# Interface mutations in a nanobody designed against a folate pathway kinase

The target is 2-amino-4-hydroxy-6-hydroxymethyldihydropteridine diphosphokinase from Pseudomonadota.

Target sequence: MKMISVYIGIGSNIDKRKNIQGSLNDLKSSFSEIKISPIYQSKPIGMIGDDFYNLVVKIKTSLGIEDLELKLREIEYRFGRKRNQPPHTSRTLDIDLLLFGDIISSEHNIPRDDITNYSFVLKPLCDIEPDLIHPVIGEKISTLWEKFDISTQPIKSIEADTFQNI

Starting nanobody (VHH) sequence: QVQLQESGGGLVQPGGSLRLSCAASGSITKMRELGWYRQPPGKQREWVATIDRYDDLYYADSVKGRFAISRDNAKNTVYLQMNDLKPEDTAVYYCNAIRMRRGSWGQGTQVTVSS

Numbering is sequential along each chain and follows no antibody scheme. The target site combines acidic residues (E76, D94, D96, D113, D114), arginines (R73, R81, R91, R112), nonpolar and aromatic side chains (I45, M47, F52, Y118, F120), and a loop bearing P86, P87 and H88. The binder meets it with all three CDRs and with framework residues Y37 and W47.

All structures and effects on binding are computed rather than measured, and come from assessing the interfaces of predicted complexes. Each step mutates the template, meaning the best binder so far, and is compared with it.

## Step 1: R32V, Y54F, D56N

The starting binder receives R to V at position 32, Y to F at 54 and D to N at 56. By the model, it becomes far less likely to bind, and it has no reliable pose. In the template, R32 forms salt bridges with target E76, D94 and D96, while the Y54 hydroxyl hydrogen-bonds to target E76. Valine and phenylalanine cannot make these bonds, which may explain the decline.

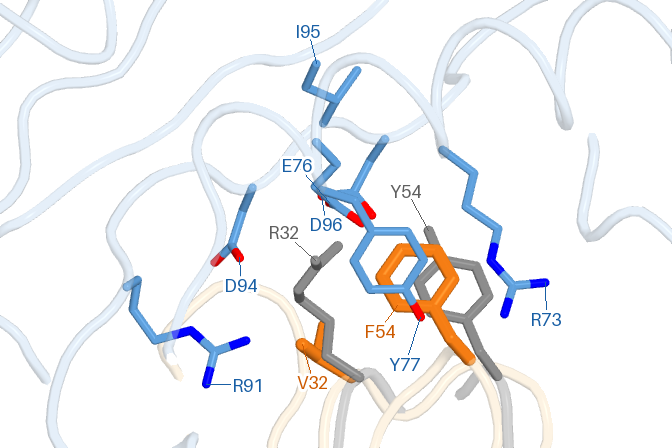
R32V and Y54F laid onto the template's pose near target E76, D94 and D96, with old side chains gray, new ones orange and target residues blue. Each close-up shows one of several predicted models, with close polar atoms joined by dashes; the discussion ignores those that don't recur across predictions.

## Step 2: T29Y, R32L, Y58W, G103Y

With T to Y at position 29, R to L at 32, Y to W at 58 and G to Y at 103, binding is predicted to be less likely. The placement is uncertain. Possible causes are the missing charge of binder R32 and crowding at 103, where the template's glycine makes a backbone hydrogen bond with target I45.

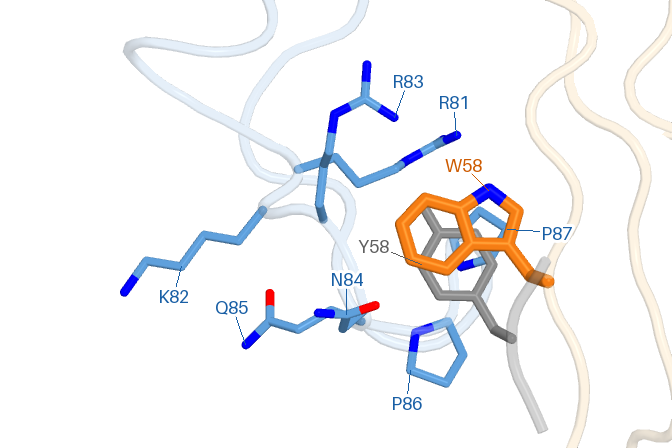
Y58W beside target R83, P86 and P87.

## Step 3: T29Y, Y54N

Pairing T to Y at position 29 with Y to N at 54 makes binding far less likely in the model. No dependable complex emerges. The backbone of template T29 bonds to target N109, where a large ring may fit poorly. Asparagine also lacks the ring that binder Y54 lays against target R73 and Y77.

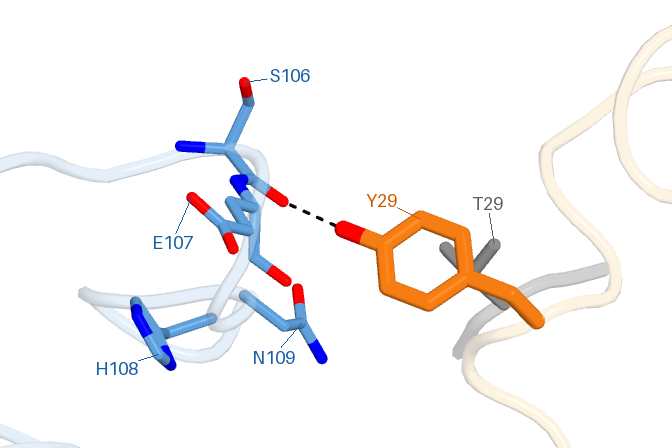
T29Y near target S106, E107, H108 and N109.

## Step 4: K30H, E33M, R53N, M100L

This step combines K to H at position 30, E to M at 33, R to N at 53 and M to L at 100. The model finds the variant less likely to bind and cannot place it securely. Template K30 pairs with target D113, E33 with target R81 and R91, and R53 with target E76 and D96. Removing these charges together plausibly erodes the electrostatic match, and obscures any effect of the leucine.

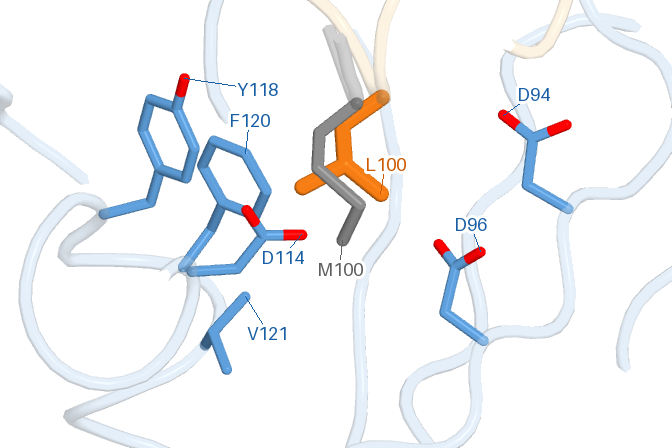
M100L among target D96, D114 and F120.

## Step 5: K30G, R53Y, I98N, R99L

The mutations are K to G at position 30, R to Y at 53, I to N at 98 and R to L at 99. Modelled binding is less likely, with the pose unresolved. Binder K30, R53 and R99 all form salt bridges in the template, so target E76, D96, D113 and D114 may be left short of positive partners.

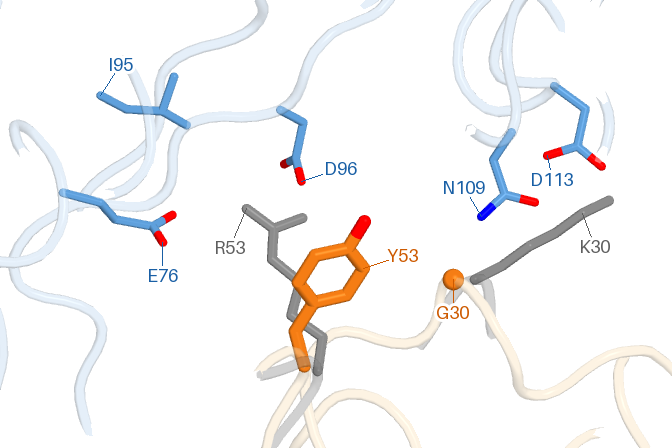
R53Y and K30G laid onto the template's pose near target E76, D96 and D113.

## Step 6: T50S, N96R

Changing T to S at position 50 and N to R at 96 lowers the predicted likelihood of binding. The new geometry is unclear. Serine lacks the methyl group of binder T50, which rests on target P87. Binder N96 only grazes target H88, and a long, charged arginine may be hard to accommodate there.

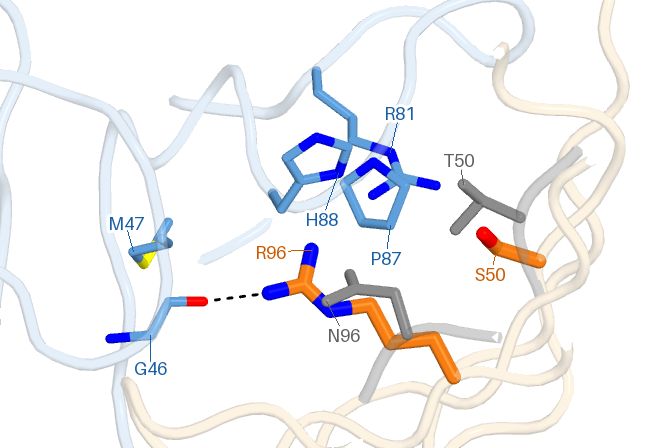
T50S and N96R near target R81, P87 and H88.

## Step 7: E33R, Y54E, Y58L, R99I

A variant with E to R at position 33, Y to E at 54, Y to L at 58 and R to I at 99 is far less likely to bind, by the model. It has no trustworthy pose, but the template suggests repulsion: the new arginine would face target R81 and R91, and the new glutamate target E76. Isoleucine also cannot replace the salt bridges from binder R99 to target D113 and D114.

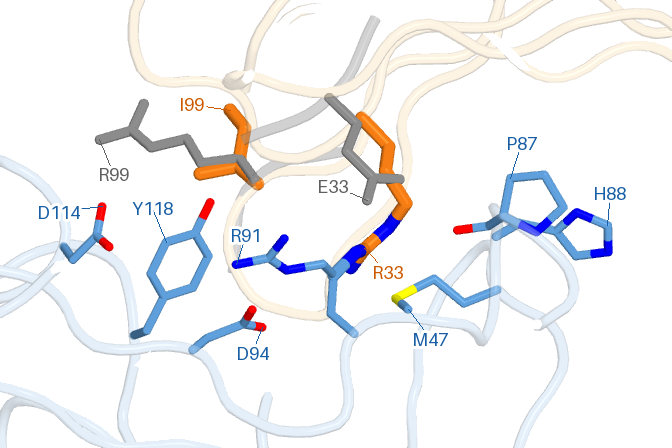
E33R and R99I with target P87, R91 and D114.

## Step 8: K30H, Y54F

With K to H at position 30 and Y to F at 54, the nanobody is predicted to be more likely to bind, and it becomes the template. Binder H30 gives up the lysine's salt bridge with target D113, instead bonding to the backbone of target S106 and lying against E107, H108 and N109. Binder F54 still touches target R73 but loses the bond to E76. Elsewhere, binder M100 gains contact with target L98 and V121. The added packing may outweigh the lost polar bonds, though neither mutation is isolated.

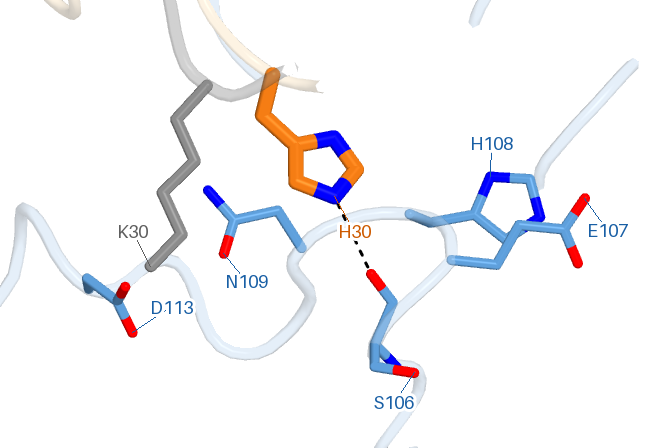
K30H with target S106, H108, N109 and D113.

## Step 9: E33D, I98L, M100F, G103R

The new template receives E to D at position 33, I to L at 98, M to F at 100 and G to R at 103. Binding becomes far less likely according to the model, which settles on no firm pose. Aspartate may be too short to reach target R81 and R91, and a rigid ring may not fit where flexible binder M100 lies among target D96, L98, D114 and V121.

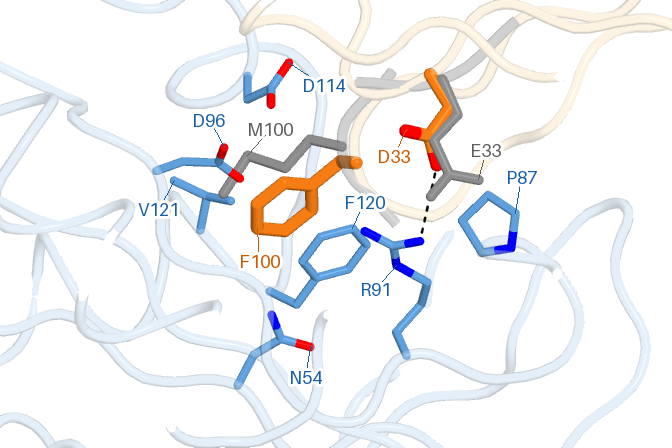
M100F and E33D with target R91, D96, D114 and V121.

## Step 10: T50N, I98V, R102Y

Introducing T to N at position 50, I to V at 98 and R to Y at 102 leaves the design less likely to bind in the prediction. Binder N50 still meets target P87, and binder Y102 adds target F120 to the existing I45 and Y118 contacts. However, the shorter V98 loses target M47, and binder M100 loses target L98. These modest shifts do not clearly explain the result.

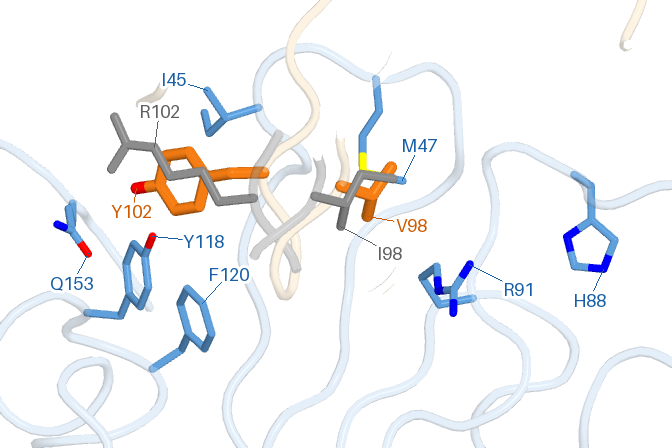
R102Y and I98V near target I45, M47, Y118 and F120.

## Step 11: H30N, E33W, R101F

Here H to N at position 30 accompanies E to W at 33 and R to F at 101. The model rates binding far less likely. Binder W33 lies against target R81 and R91 without the former salt bridges. Binder F101 contacts target I10, G11, F52 and F120 but forfeits the arginine's bonds to target N54 and D96, while binder N30 keeps only target N109. Aromatic bulk seems a poor substitute for the lost polar pairing.

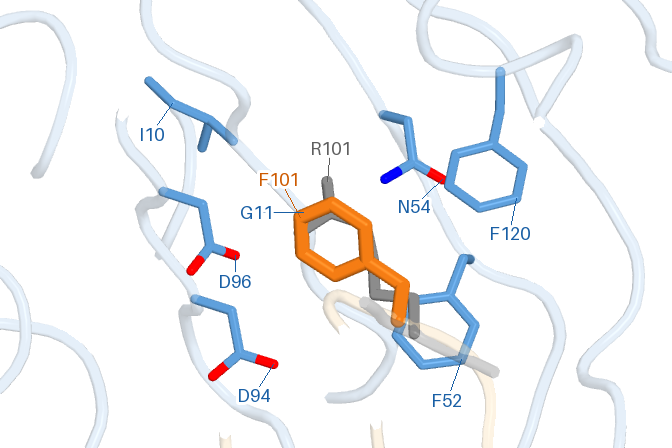
R101F among target F52, N54, D96 and F120.

## Step 12: R32K, R53E, R99G, G103D

After R to K at position 32, R to E at 53, R to G at 99 and G to D at 103, predicted binding is far less likely. The complex is poorly defined. All three template arginines pair with target carboxylates, and glutamate at 53 would face target E76 and D96, probably turning attraction into repulsion.

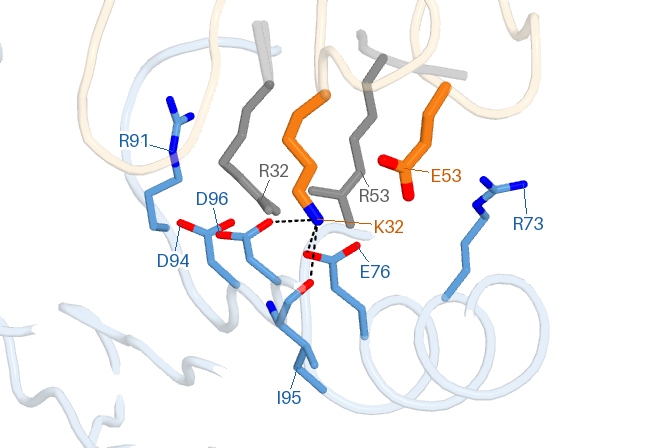
R32K and R53E near target E76, D94 and D96.

## Step 13: F54Y, R102K

Combining F to Y at position 54 with R to K at 102 makes the nanobody less likely to bind, by the model. Binder Y54 regains its hydrogen bond to target E76, and binder K102 preserves contact with target I45 and Y118. The cost may be indirect: binder R101 gains bonds to target S42 and K43 but loses its salt bridge with target D96.

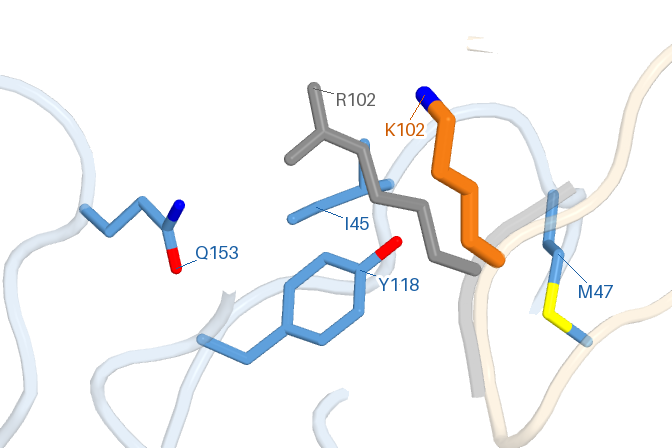
R102K beside target I45 and Y118.

## Step 14: M100E, R101Y, G103M

CDR3 takes M to E at position 100, R to Y at 101 and G to M at 103. The computed likelihood of binding falls sharply. Binder E100 pairs with target R112 but puts negative charge beside target D96 and D114, where methionine is neutral. Binder Y101 also loses the salt bridge to target D96. This charge mismatch may outweigh the new packing of binder M103 against target G46, M47 and H88.

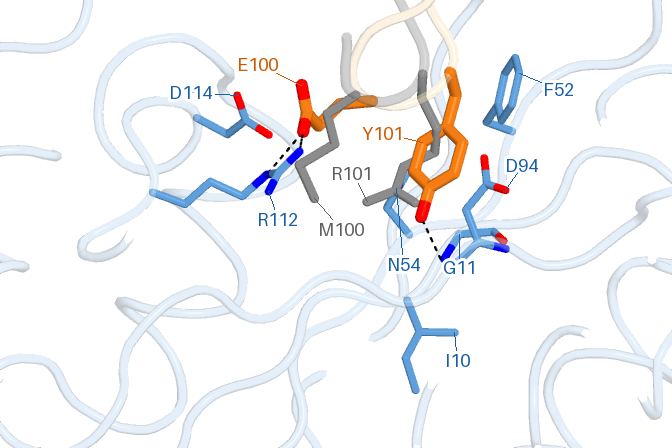
R101Y and M100E with target F52, R112 and D114.

## Step 15: R32N, I98M, R101N

The variant carrying R to N at position 32, I to M at 98 and R to N at 101 is modelled as less likely to bind. Binder N32 offers a hydrogen bond to target D94 in place of salt bridges across the acidic cluster, a plausible source of the loss. Binder residue 98 shifts from target M47 to R91. Binder N101 remains well engaged, bonding to target S42 and N54 and touching F52 and F120.

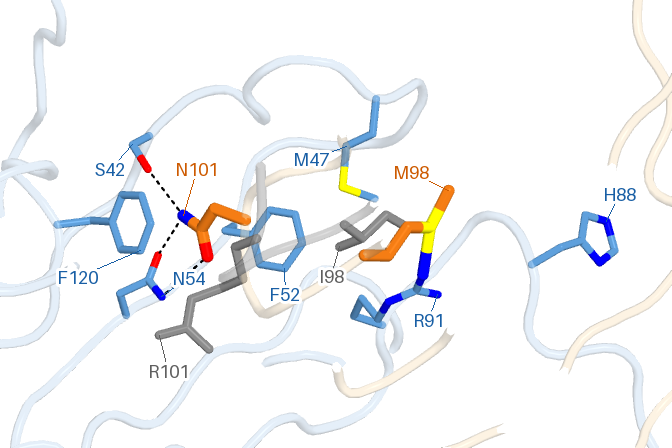
R101N and I98M with target S42, M47, N54 and R91.

## Step 16: E33Y, D56V, M100N, R101S

This step makes E to Y at position 33, D to V at 56, M to N at 100 and R to S at 101. Binding is less likely in the model. Binder positions 33, 56 and 101 all lose salt bridges. Binder N100 bonds to target D114 and touches F120, but gives up target L98 and V121. Either kind of loss could contribute.

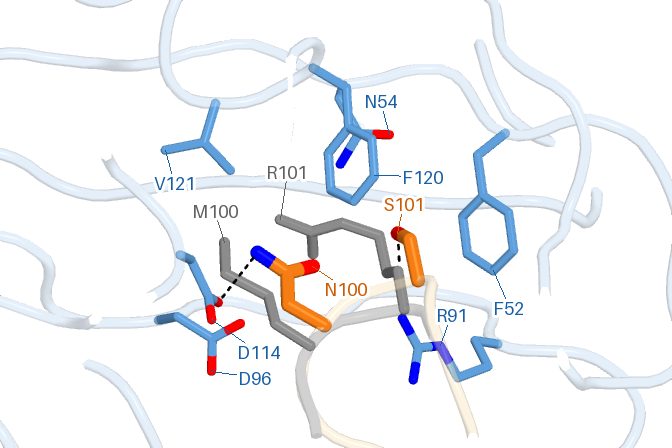
R101S and M100N near target F52, D114 and F120.

## Step 17: F54Y, R101N, R102D, G103A

The mutations are F to Y at position 54, R to N at 101, R to D at 102 and G to A at 103. By the model, this design is more likely to bind, and all four carry forward. Binder Y54 again bonds to target E76. Binder N101 loses the salt bridge to target D96 but keeps target N54, F52 and F120, and bonds to the I45 backbone. Binder D102 adds a hydrogen bond to target Y118, while A103 retains its backbone bond and reaches target M47. These compact side chains may fit the surface more closely, although none can be credited alone.

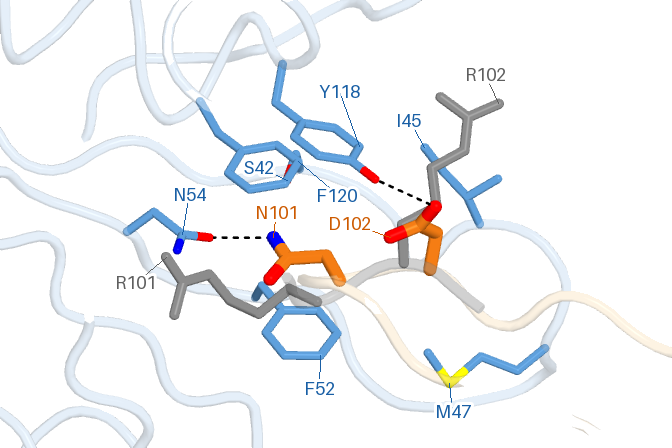
R101N and R102D among target I45, F52, N54 and Y118.

## Step 18: H30L, D56S, I98T

Adding H to L at position 30, D to S at 56 and I to T at 98 makes predicted binding more likely, and the variant becomes the template. Binder L30 trades the bond to target S106 for packing and a backbone hydrogen bond with target R112. Binder T29 gains hydrogen bonds to target N109, and binder Y37 meets target H88. Since S56 loses the salt bridge to target R73 and T98 only brushes target R91, a better seated CDR1 is a plausible explanation.

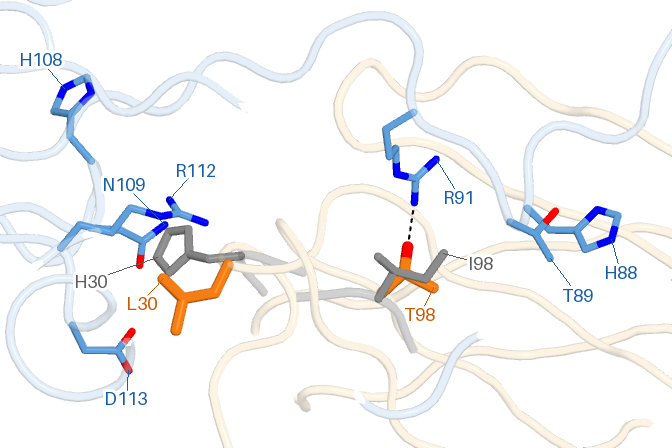
H30L and I98T with target R91, N109 and R112.

## The final design

The best design comes from step 18 and is far more likely to bind than the starting nanobody, by the model, with a confidently predicted interface. It carries K30L, D56S, I98T, R101N, R102D and G103A, with position 54 back at tyrosine.

Final sequence: QVQLQESGGGLVQPGGSLRLSCAASGSITLMRELGWYRQPPGKQREWVATIDRYDSLYYADSVKGRFAISRDNAKNTVYLQMNDLKPEDTAVYYCNATRMNDASWGQGTQVTVSS

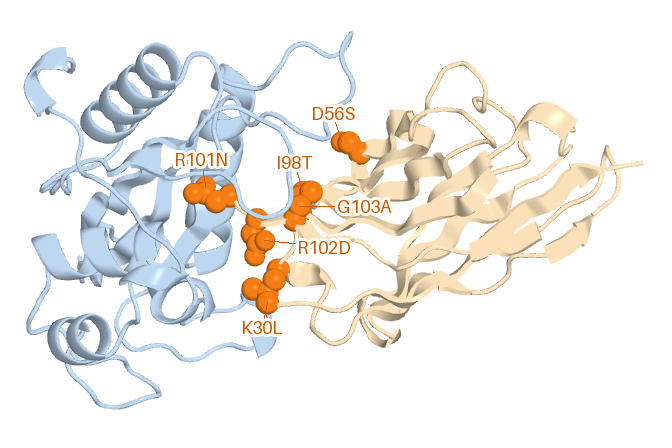
The final complex, with the target pale blue, the binder pale orange and side chains that differ from the start as orange spheres.

## What the predictions favor

Because every step changes several residues, preferences at single positions are inferences. The predictions favor a charge-matched core: binder R32 and R53 against the target's E76, D94 and D96 cluster, binder R99 against target D113 and D114, and binder E33 against target R91. Flexible, neutral binder M100 lies against target G9 to G11, D94, D96 and F120. Every variant that replaces any of these five fares worse.

Around that core, the favored binder has leucine at 30 against target N109 and R112, and an aromatic ring at 54 against target R73. Its Y37, W47, T50 and Y58 cover the target's P86 to H88 loop. In CDR3, it has asparagine at 101 for target S42 and N54, aspartate at 102 for target Y118, and a small residue at 103 bonding to the target I45 backbone. Positions 56 and 98 appear to need little direct contact.

The predictions argue against removing the core charges, placing acids at binder positions 53, 54 or 100 beside target carboxylates, and introducing aromatic rings at 101 or bulky side chains at 103.